# Editing a minibinder against a Flavobacteriaceae ankyrin repeat protein

The binder covered a mostly helical surface on its target, an ankyrin repeat domain-containing protein from Flavobacteriaceae. There, aromatic and aliphatic side chains lay among acidic residues and lysines, with loops completing the site.

Target sequence: MSKLKEFTEAYDSLFKLVASHDTSPDDEPWFFEEVNKLIIKHGNEVAIKFAQNEKWPEYTFELLVKSGLREIPKETLLSYLQTDNEDNMYCTAFALAACGYQEGFDILKAFANQSHPLSKNTHPIADILPDLEYIQDDRTKEIKDLCEEYL

Starting binder, 65 residues with three helices: RFLHYLTAQLVSFINRRIIAMEVKDEEIIKLFEELEKLAEKVMKDEKYREEFKKLAEEIERRLDQ

Here is the predicted structure of the unmutated complex.
């Protein structure tokens, strides 16, 4: 059985425990912790291939970086910026920033001050500010300030 | 935003089941196509979440037969 198939089956088993019927706010930290264990066990390249095979890779990359994935080639993530979809742009920018790439921080800043053409429905305080806690990088300080100044 | 992840992941999960089981039932495939469209609506407006959950449950019920 391939490493990708093993990862996918384990991920689906975890996902089934949190799926749709009864989502709780407490399920999110637990799920990210368990996915982190899968990333460590199977390796970064397997996790990246898993995300690339998803119907919406951008959402999965955001989930994986929130689960601790960091070593993603910049070019892999940059390809997903060719979109007119707000969530795809945000998810990709978040993953880029979490991996330390300046392009991600530039886009998140434009979302935080609402200057990005796709940022209309992404709220700086409700949506962006909590997500910045997943990024260990000094470049988040200006973005946090912009989010907190939004009215 | 966790709900958007769950919505996207549930669609992917069901798709992987359909492929793995080599499902050829045209009604299940049509229902899955409707699920994909409904997922995009849920990501824009949470009022569609209950309808999405019911459709996903119906597809899974048929897959379990």
């Amino acid at each position: 059985m391939s490493k990708l198939k093993e990862f996918t089956e384990a991920y689906d088993s975890l996902f089934k425990l949190v799926a749709s019927h009864d989502t709780s706010p407490d399920d999110e930290p637990w799920f990210f912790e368990e996915v982190n264990k899968l990333i460590i066990k199977h390796g970064n390249e397997v996790a990246i291939k898993f995300a690339q095979n998803e119907k919406w890779p951008e959402y999965t990359f955001e989930l994986l970086v929130k689960s601790g994935l960091r070593e993603i080639p910049k070019e892999t993530l940059l390809s997903y910026l060719q979109t007119d979809n707000e969530d795809n742009m945000y998810c990709t920018a978040f993953a880029l920033a979490a991996c330390g790439y300046q392009e991600g921080f530039d886009i998140l800043k434009a979302f935080a001050n609402q200057s990005h053409p796709l940022s209309k429905n992404t709220h700086p305080i409700a949506d962006i500010l909590p997500d910045l806690e997943y990024i260990q990088d000094d470049r988040t300080k200006e973005i946090k300030d912009l989010c907190e100044e939004y009215l | 935003r966790f709900l958007h992840y769950l919505t996207a992941q549930l669609v992917s999960f069901i798709n992987r089941r359909i492929i793995a089981m080599e499902v050829k039932d045209e009604e299940i495939i049509k229902l899955f196509e409707e699920l994909e469209k409904l997922a995009e609506k849920v990501m824009k407006d949470e009022k569609y979440r209950e309808e999405f959950k019911k459709l996903a449950e119906e597809i899974e019920r048929r897959l379990d037969q």

All structures and binding outcomes here were predicted by computation, and none was measured. Each candidate was made by editing the running best, which at first was the starting binder.

## 1. F2→A, V11→P and K53→L

In terms of predicted binding, F2→A, V11→P and K53→L together were a large step backward from the running best. In helix 1, binder F2 had rested against target T23, D27, E28, F31 and F32, and binder V11 against target W56. Binder K53, in helix 3, had no steady partner. The candidate could not be placed reliably, perhaps because alanine removed a broad aromatic contact while proline disrupted the helix.

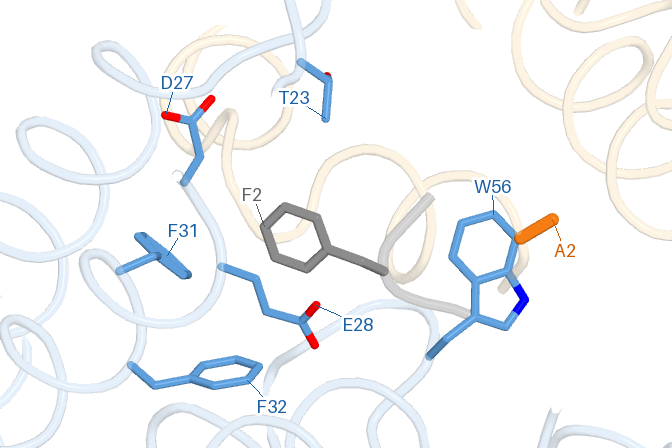
F2→A, laid onto the earlier pose, with the old side chain gray, the new one orange, and target residues including T23, F31 and F32 blue. In every panel, a dashed line is a polar contact in that particular model; the discussion ignores those that don't recur across predictions.

## 2. L10→V and E36→R

Here L10→V with E36→R lowered predicted binding. At binder position 10, in helix 1, valine still touched target F15. In helix 2, binder E36 had formed a salt bridge with target K55, and arginine put a positive charge beside that lysine. Repulsion was a plausible cause, although the edits were not separated.

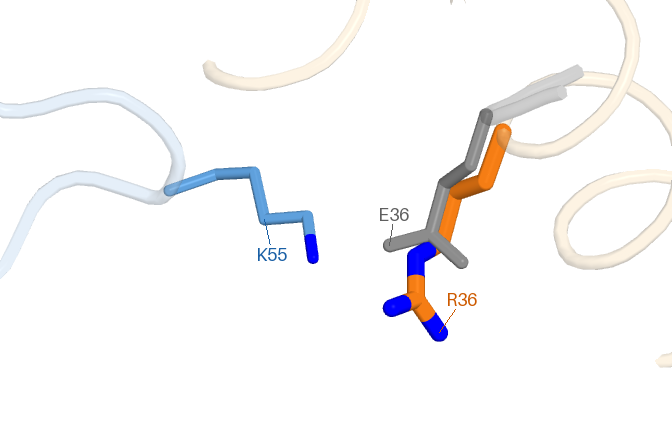
E36→R beside target K55.

## 3. Q9→K

With Q9→K on the binder, computed affinity decreased relative to the running best. This helix 1 glutamine had hydrogen-bonded to target Y11, E54 and T60 while lying against target Y11 and F15. Lysine gave no dependable pose, suggesting that this partly aromatic pocket accommodated a charge poorly.

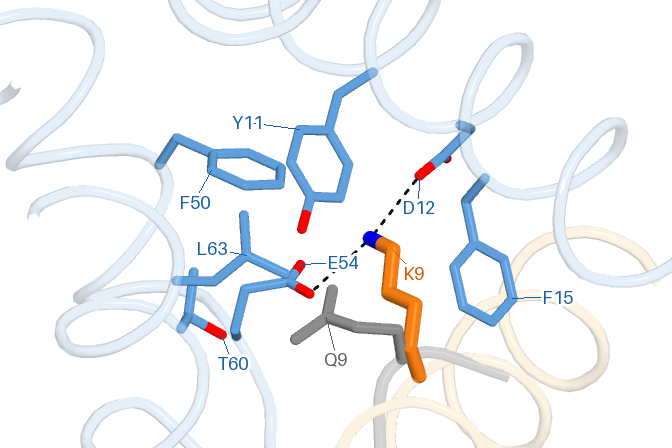
Q9→K among target Y11, F15, E54 and T60.

## 4. F2→Y and A8→P

F2→Y with A8→P was a probable impairment, and a severe one, in the predictions. No convincing complex emerged. Tyrosine added a hydroxyl to the binder ring that had met target F31 and F32, while proline replaced an alanine tucked against target W56 and Y59. Proline cannot donate a backbone hydrogen bond and may have distorted helix 1.

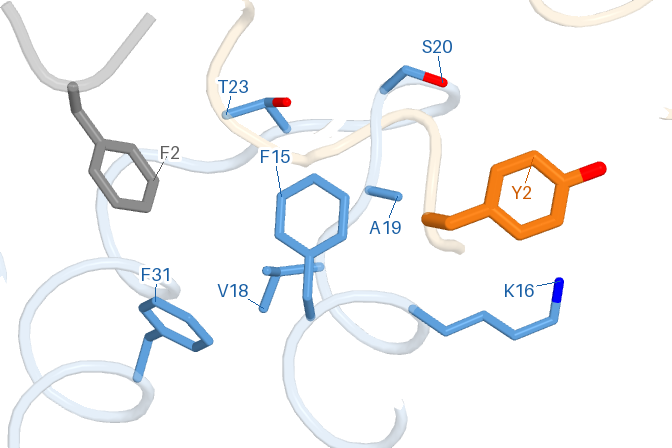
F2→Y, laid onto the earlier pose, near target F15, V18, T23 and F31.

## 5. F13→Y and M43→F

Carrying F13→Y and M43→F, the modelled complex appeared far more stable than the running best. Binder Y13, in helix 1, kept the contacts with target D12 and F15 and added target K16. Binder F43, in helix 2, met both target W56 and Y59, where methionine had reached only the latter. Binder E40 also gained a hydrogen bond to target W56, though binder R1 lost salt bridges. Broader aromatic packing probably helped, but neither edit could be credited alone. Both were carried forward.

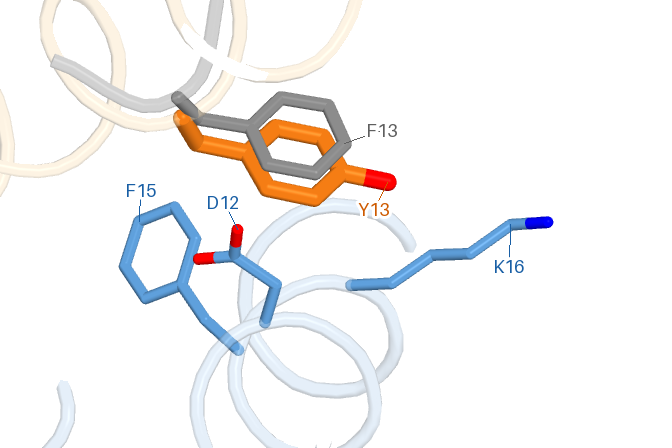
F13→Y beside target D12, F15 and K16.

## 6. R16→M

The R16→M candidate, modelled with the target, was seemingly a much weaker binder. From helix 1, arginine had formed salt bridges with target D12 and E54 and lain against target T8 and F50. Methionine yielded no reliable pose, probably because a neutral side chain could not pair with those acids.

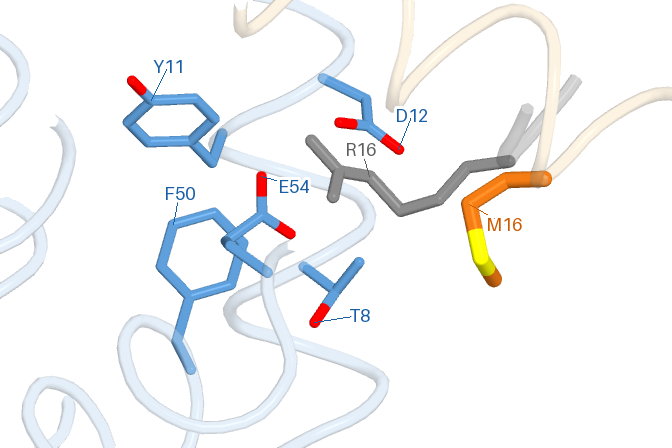
R16→M near target T8, D12, F50 and E54.

## 7. A39→Q

For predicted binding, A39→Q was a major step backward. Both side chains touched target W56 from helix 2. Elsewhere, binder H4 lost target Y59 and D87, despite new contacts at the binder's N-terminus. The longer glutamine may have nudged the binder out of a close fit.

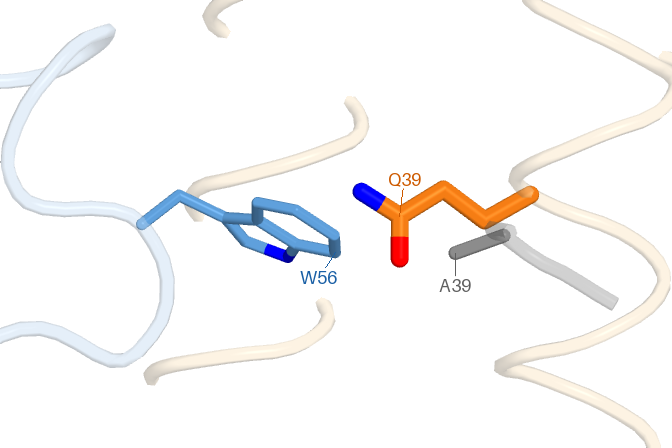
A39→Q beside target W56.

## 8. A8→L

Here A8→L sharply lowered predicted binding. Leucine still met target W56 and Y59, but binder H4 lost its hydrogen bond to target D87, and binder Y13 left target F15. Although binder F2 gained contacts, the added bulk seemed to displace helix 1.

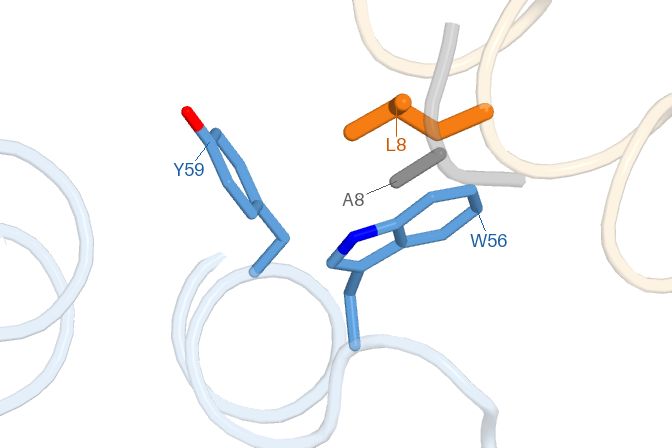
A8→L beside target W56 and Y59.

## 9. F43→Y

With F43→Y on the binder, expected affinity fell far below that of the running best. Phenylalanine had sat against target W56 and Y59, whereas tyrosine only grazed them and target D87. A hydroxyl needs room and is costly to bury without a partner, which might explain the looser fit.

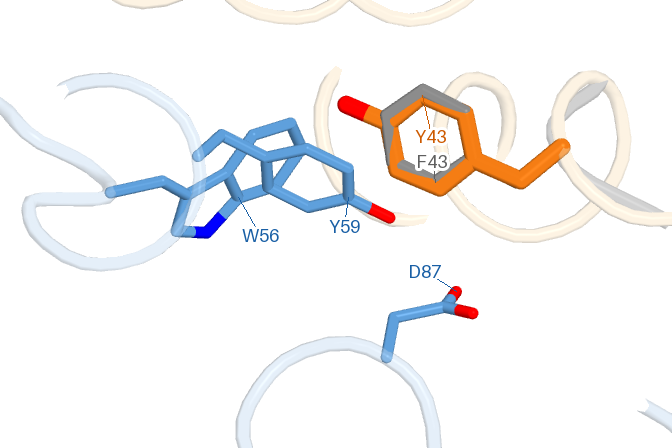
F43→Y near target W56, Y59 and D87, with the old binder laid onto the new pose.

## 10. R1→A, Y5→M and Q9→L

R1→A, Y5→M and Q9→L together were computed to be a probable improvement. At the binder's N-terminus, alanine gave up a salt bridge with target D87. In helix 1, binder M5 lost tyrosine's contacts with target P25 and D26, kept target Y59, E62 and L63, and added target F32. Binder L9 shed hydrogen bonds but nestled against target F15, T60 and L63. Nonpolar packing apparently outweighed the lost polar contacts, though each edit's share was unknown. All three were carried forward.

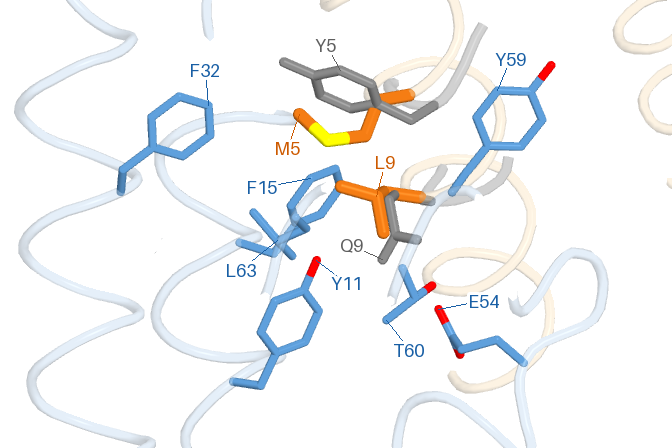
Y5→M and Q9→L among target F15, F32, Y59, T60 and L63.

## 11. M5→I and R16→H

Carrying M5→I and R16→H, the predicted complex appeared less stable than the running best. The shorter, branched isoleucine no longer reached target F32 or L63. Histidine made hydrogen bonds to target D12 and E54 in place of salt bridges. Either loss could have mattered.

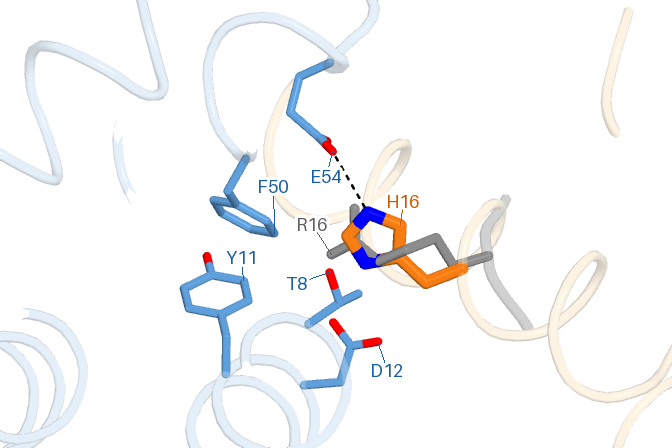
R16→H near target T8, D12, F50 and E54.

## 12. A8→S, S12→E and R16→Y

The candidate with A8→S, S12→E and R16→Y was modelled as a far weaker binder, and its placement was uncertain. Serine added polarity where alanine had met target W56 and Y59. Glutamate added negative charge to a helix 1 position that had brushed target E54 and K55, while tyrosine removed the charge paired with target D12 and E54. All were plausible liabilities.

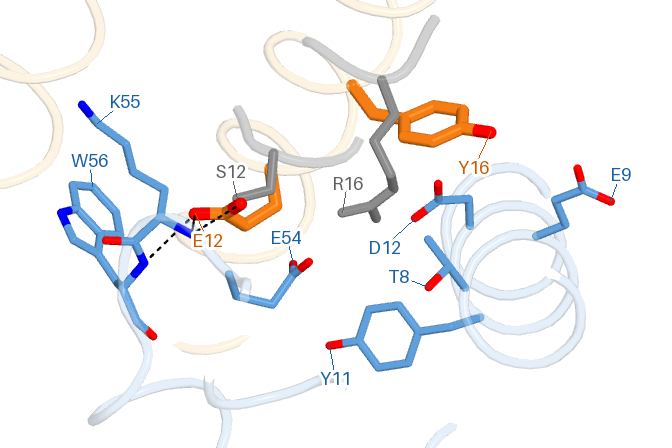
R16→Y and S12→E near target D12, E54, K55 and W56.

## 13. M5→W, S12→Y and Y13→F

In predicted binding, M5→W, S12→Y and Y13→F were a long step backward. No trustworthy pose remained to explain why. Large rings at binder positions 5 and 12 may have crowded the interface, and binder residue 13, which had touched target D12, F15, K16 and A19, lost its hydroxyl.

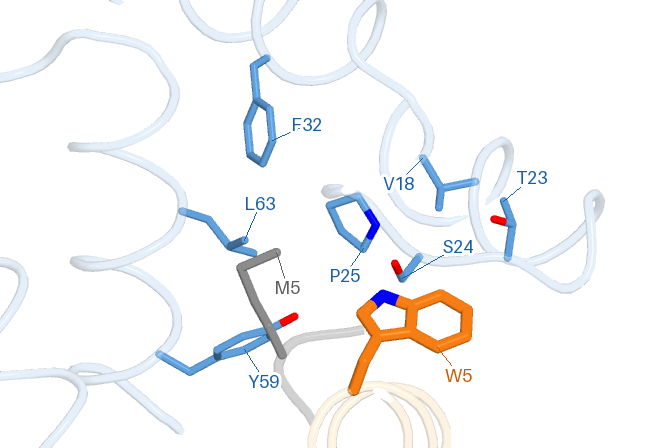
M5→W near target P25, F32, Y59 and L63.

## 14. L6→M

Here L6→M raised predicted binding. Leucine, in helix 1, had only skimmed target F15, V18 and T23, whereas methionine settled against target F15. Its flexible, unbranched chain probably reached the ring more easily, and sulfur generally interacts well with aromatics. The edit was carried forward.

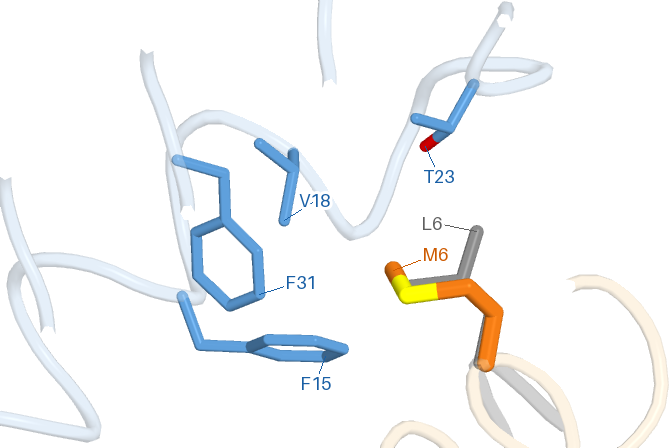
L6→M near target F15, V18, T23 and F31.

## 15. H4→S, M5→R and E36→M

With H4→S, M5→R and E36→M on the binder, computed affinity decreased steeply. Serine preserved histidine's contacts from helix 1 to target Y59 and D87. Arginine gained salt bridges with target E62 and D131, but left target F32 and L63 and approached the positive target K66. Binder M36 touched target K55 without a salt bridge. The new charge pairs apparently could not repay these losses.

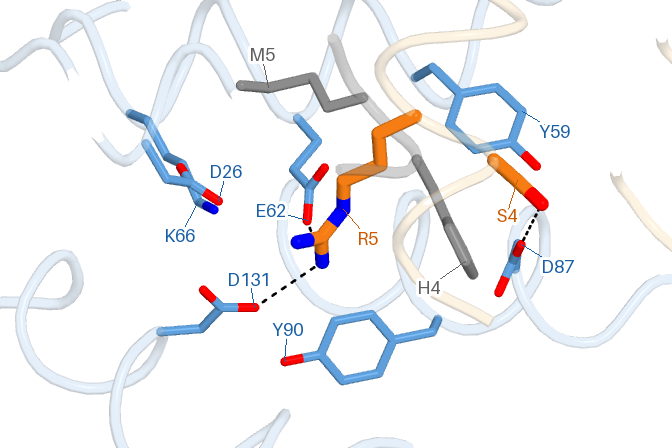
M5→R and H4→S near target Y59, E62, K66, D87 and D131.

## 16. L9→F, L10→T and E36→D

L9→F, L10→T and E36→D were a probable impairment in the model. Binder F9 added target Y59, binder T10 retained target F15, and binder D36 kept the salt bridge to target K55 but no longer lay against it. Binder Y13 and R16 lost target A19 and F50, respectively. The contacts offered no clear single cause.

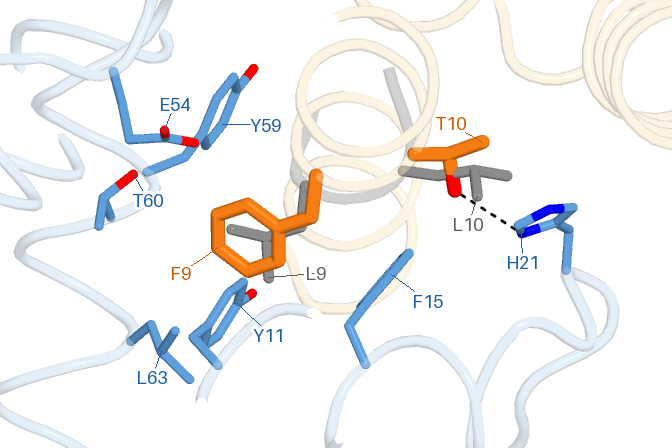
L9→F and L10→T near target F15, Y59, T60 and L63.

## 17. A1→G, E36→Q and F43→W

Carrying A1→G, E36→Q and F43→W, the modelled complex appeared less stable than the running best. Glycine, like alanine, hardly reached target E62. Glutamine reduced the salt bridge with target K55 to a hydrogen bond. Tryptophan still met target W56 and Y59, but binder E40 lost its hydrogen bond to target W56. Lost charge or added bulk could have been responsible.

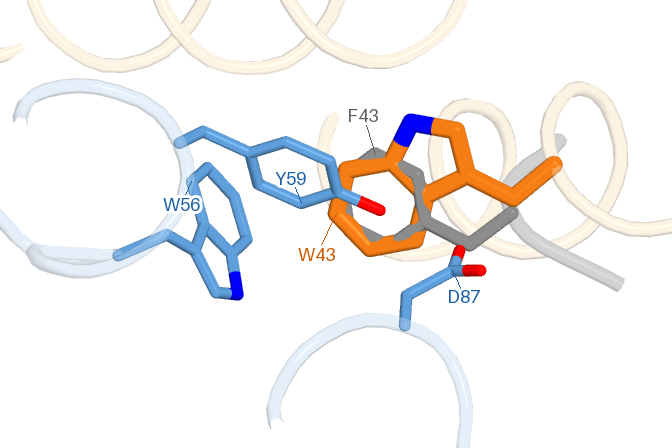
F43→W beside target W56, Y59 and D87.

## 18. L10→F and R16→Y

The candidate with L10→F and R16→Y, modelled in complex, was seemingly a weaker binder. Binder F10 reached target A19 as well as F15. Binder Y16 rested on target T8, E9 and D12 but could not form arginine's salt bridges, a loss that probably outweighed any extra packing.

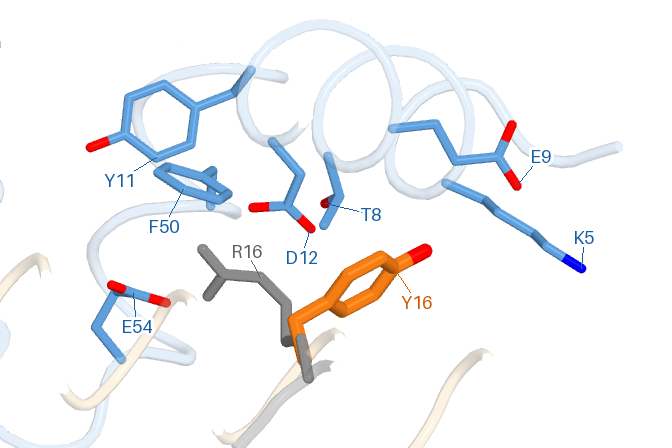
R16→Y near target T8, E9, D12 and E54.

## What this target wants from a binder

The overall best was candidate 14, which carried R1→A, Y5→M, L6→M, Q9→L, F13→Y and M43→F. It was predicted to bind far better than the starting design, with a confidently modelled interface.

Final sequence: AFLHMMTALLVSYINRRIIAMEVKDEEIIKLFEELEKLAEKVFKDEKYREEFKKLAEEIERRLDQ

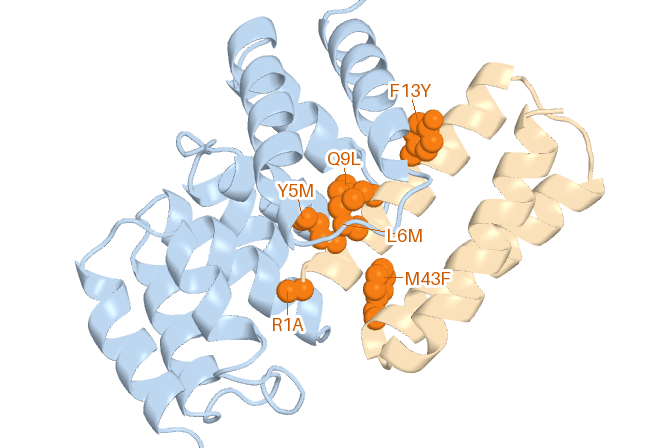
The final complex, with the target pale blue, the binder pale orange, and side chains that differ from the start as orange spheres.

The predictions favored a largely nonpolar face on binder helix 1: M5 against target F32, Y59 and L63, and binder M6, L9, L10 and Y13 around target F15. Beside target W56 they favored small alanines at binder positions 8 and 39, with binder F43 spanning target W56 and Y59. Among the retained edits, only L6→M was tested alone.

They also favored complementary charges, with binder R16 facing target D12 and E54, and binder E36 facing target K55. The evidence was firmer for the arginine, since the glutamate was only replaced alongside other edits.

Single edits argued against added bulk at binder positions 8 and 39, lysine at 9, loss of charge at 16 and a ring hydroxyl at 43. Less directly, the predictions for combined edits disfavored proline in helix 1 and isoleucine, tryptophan or arginine at binder position 5.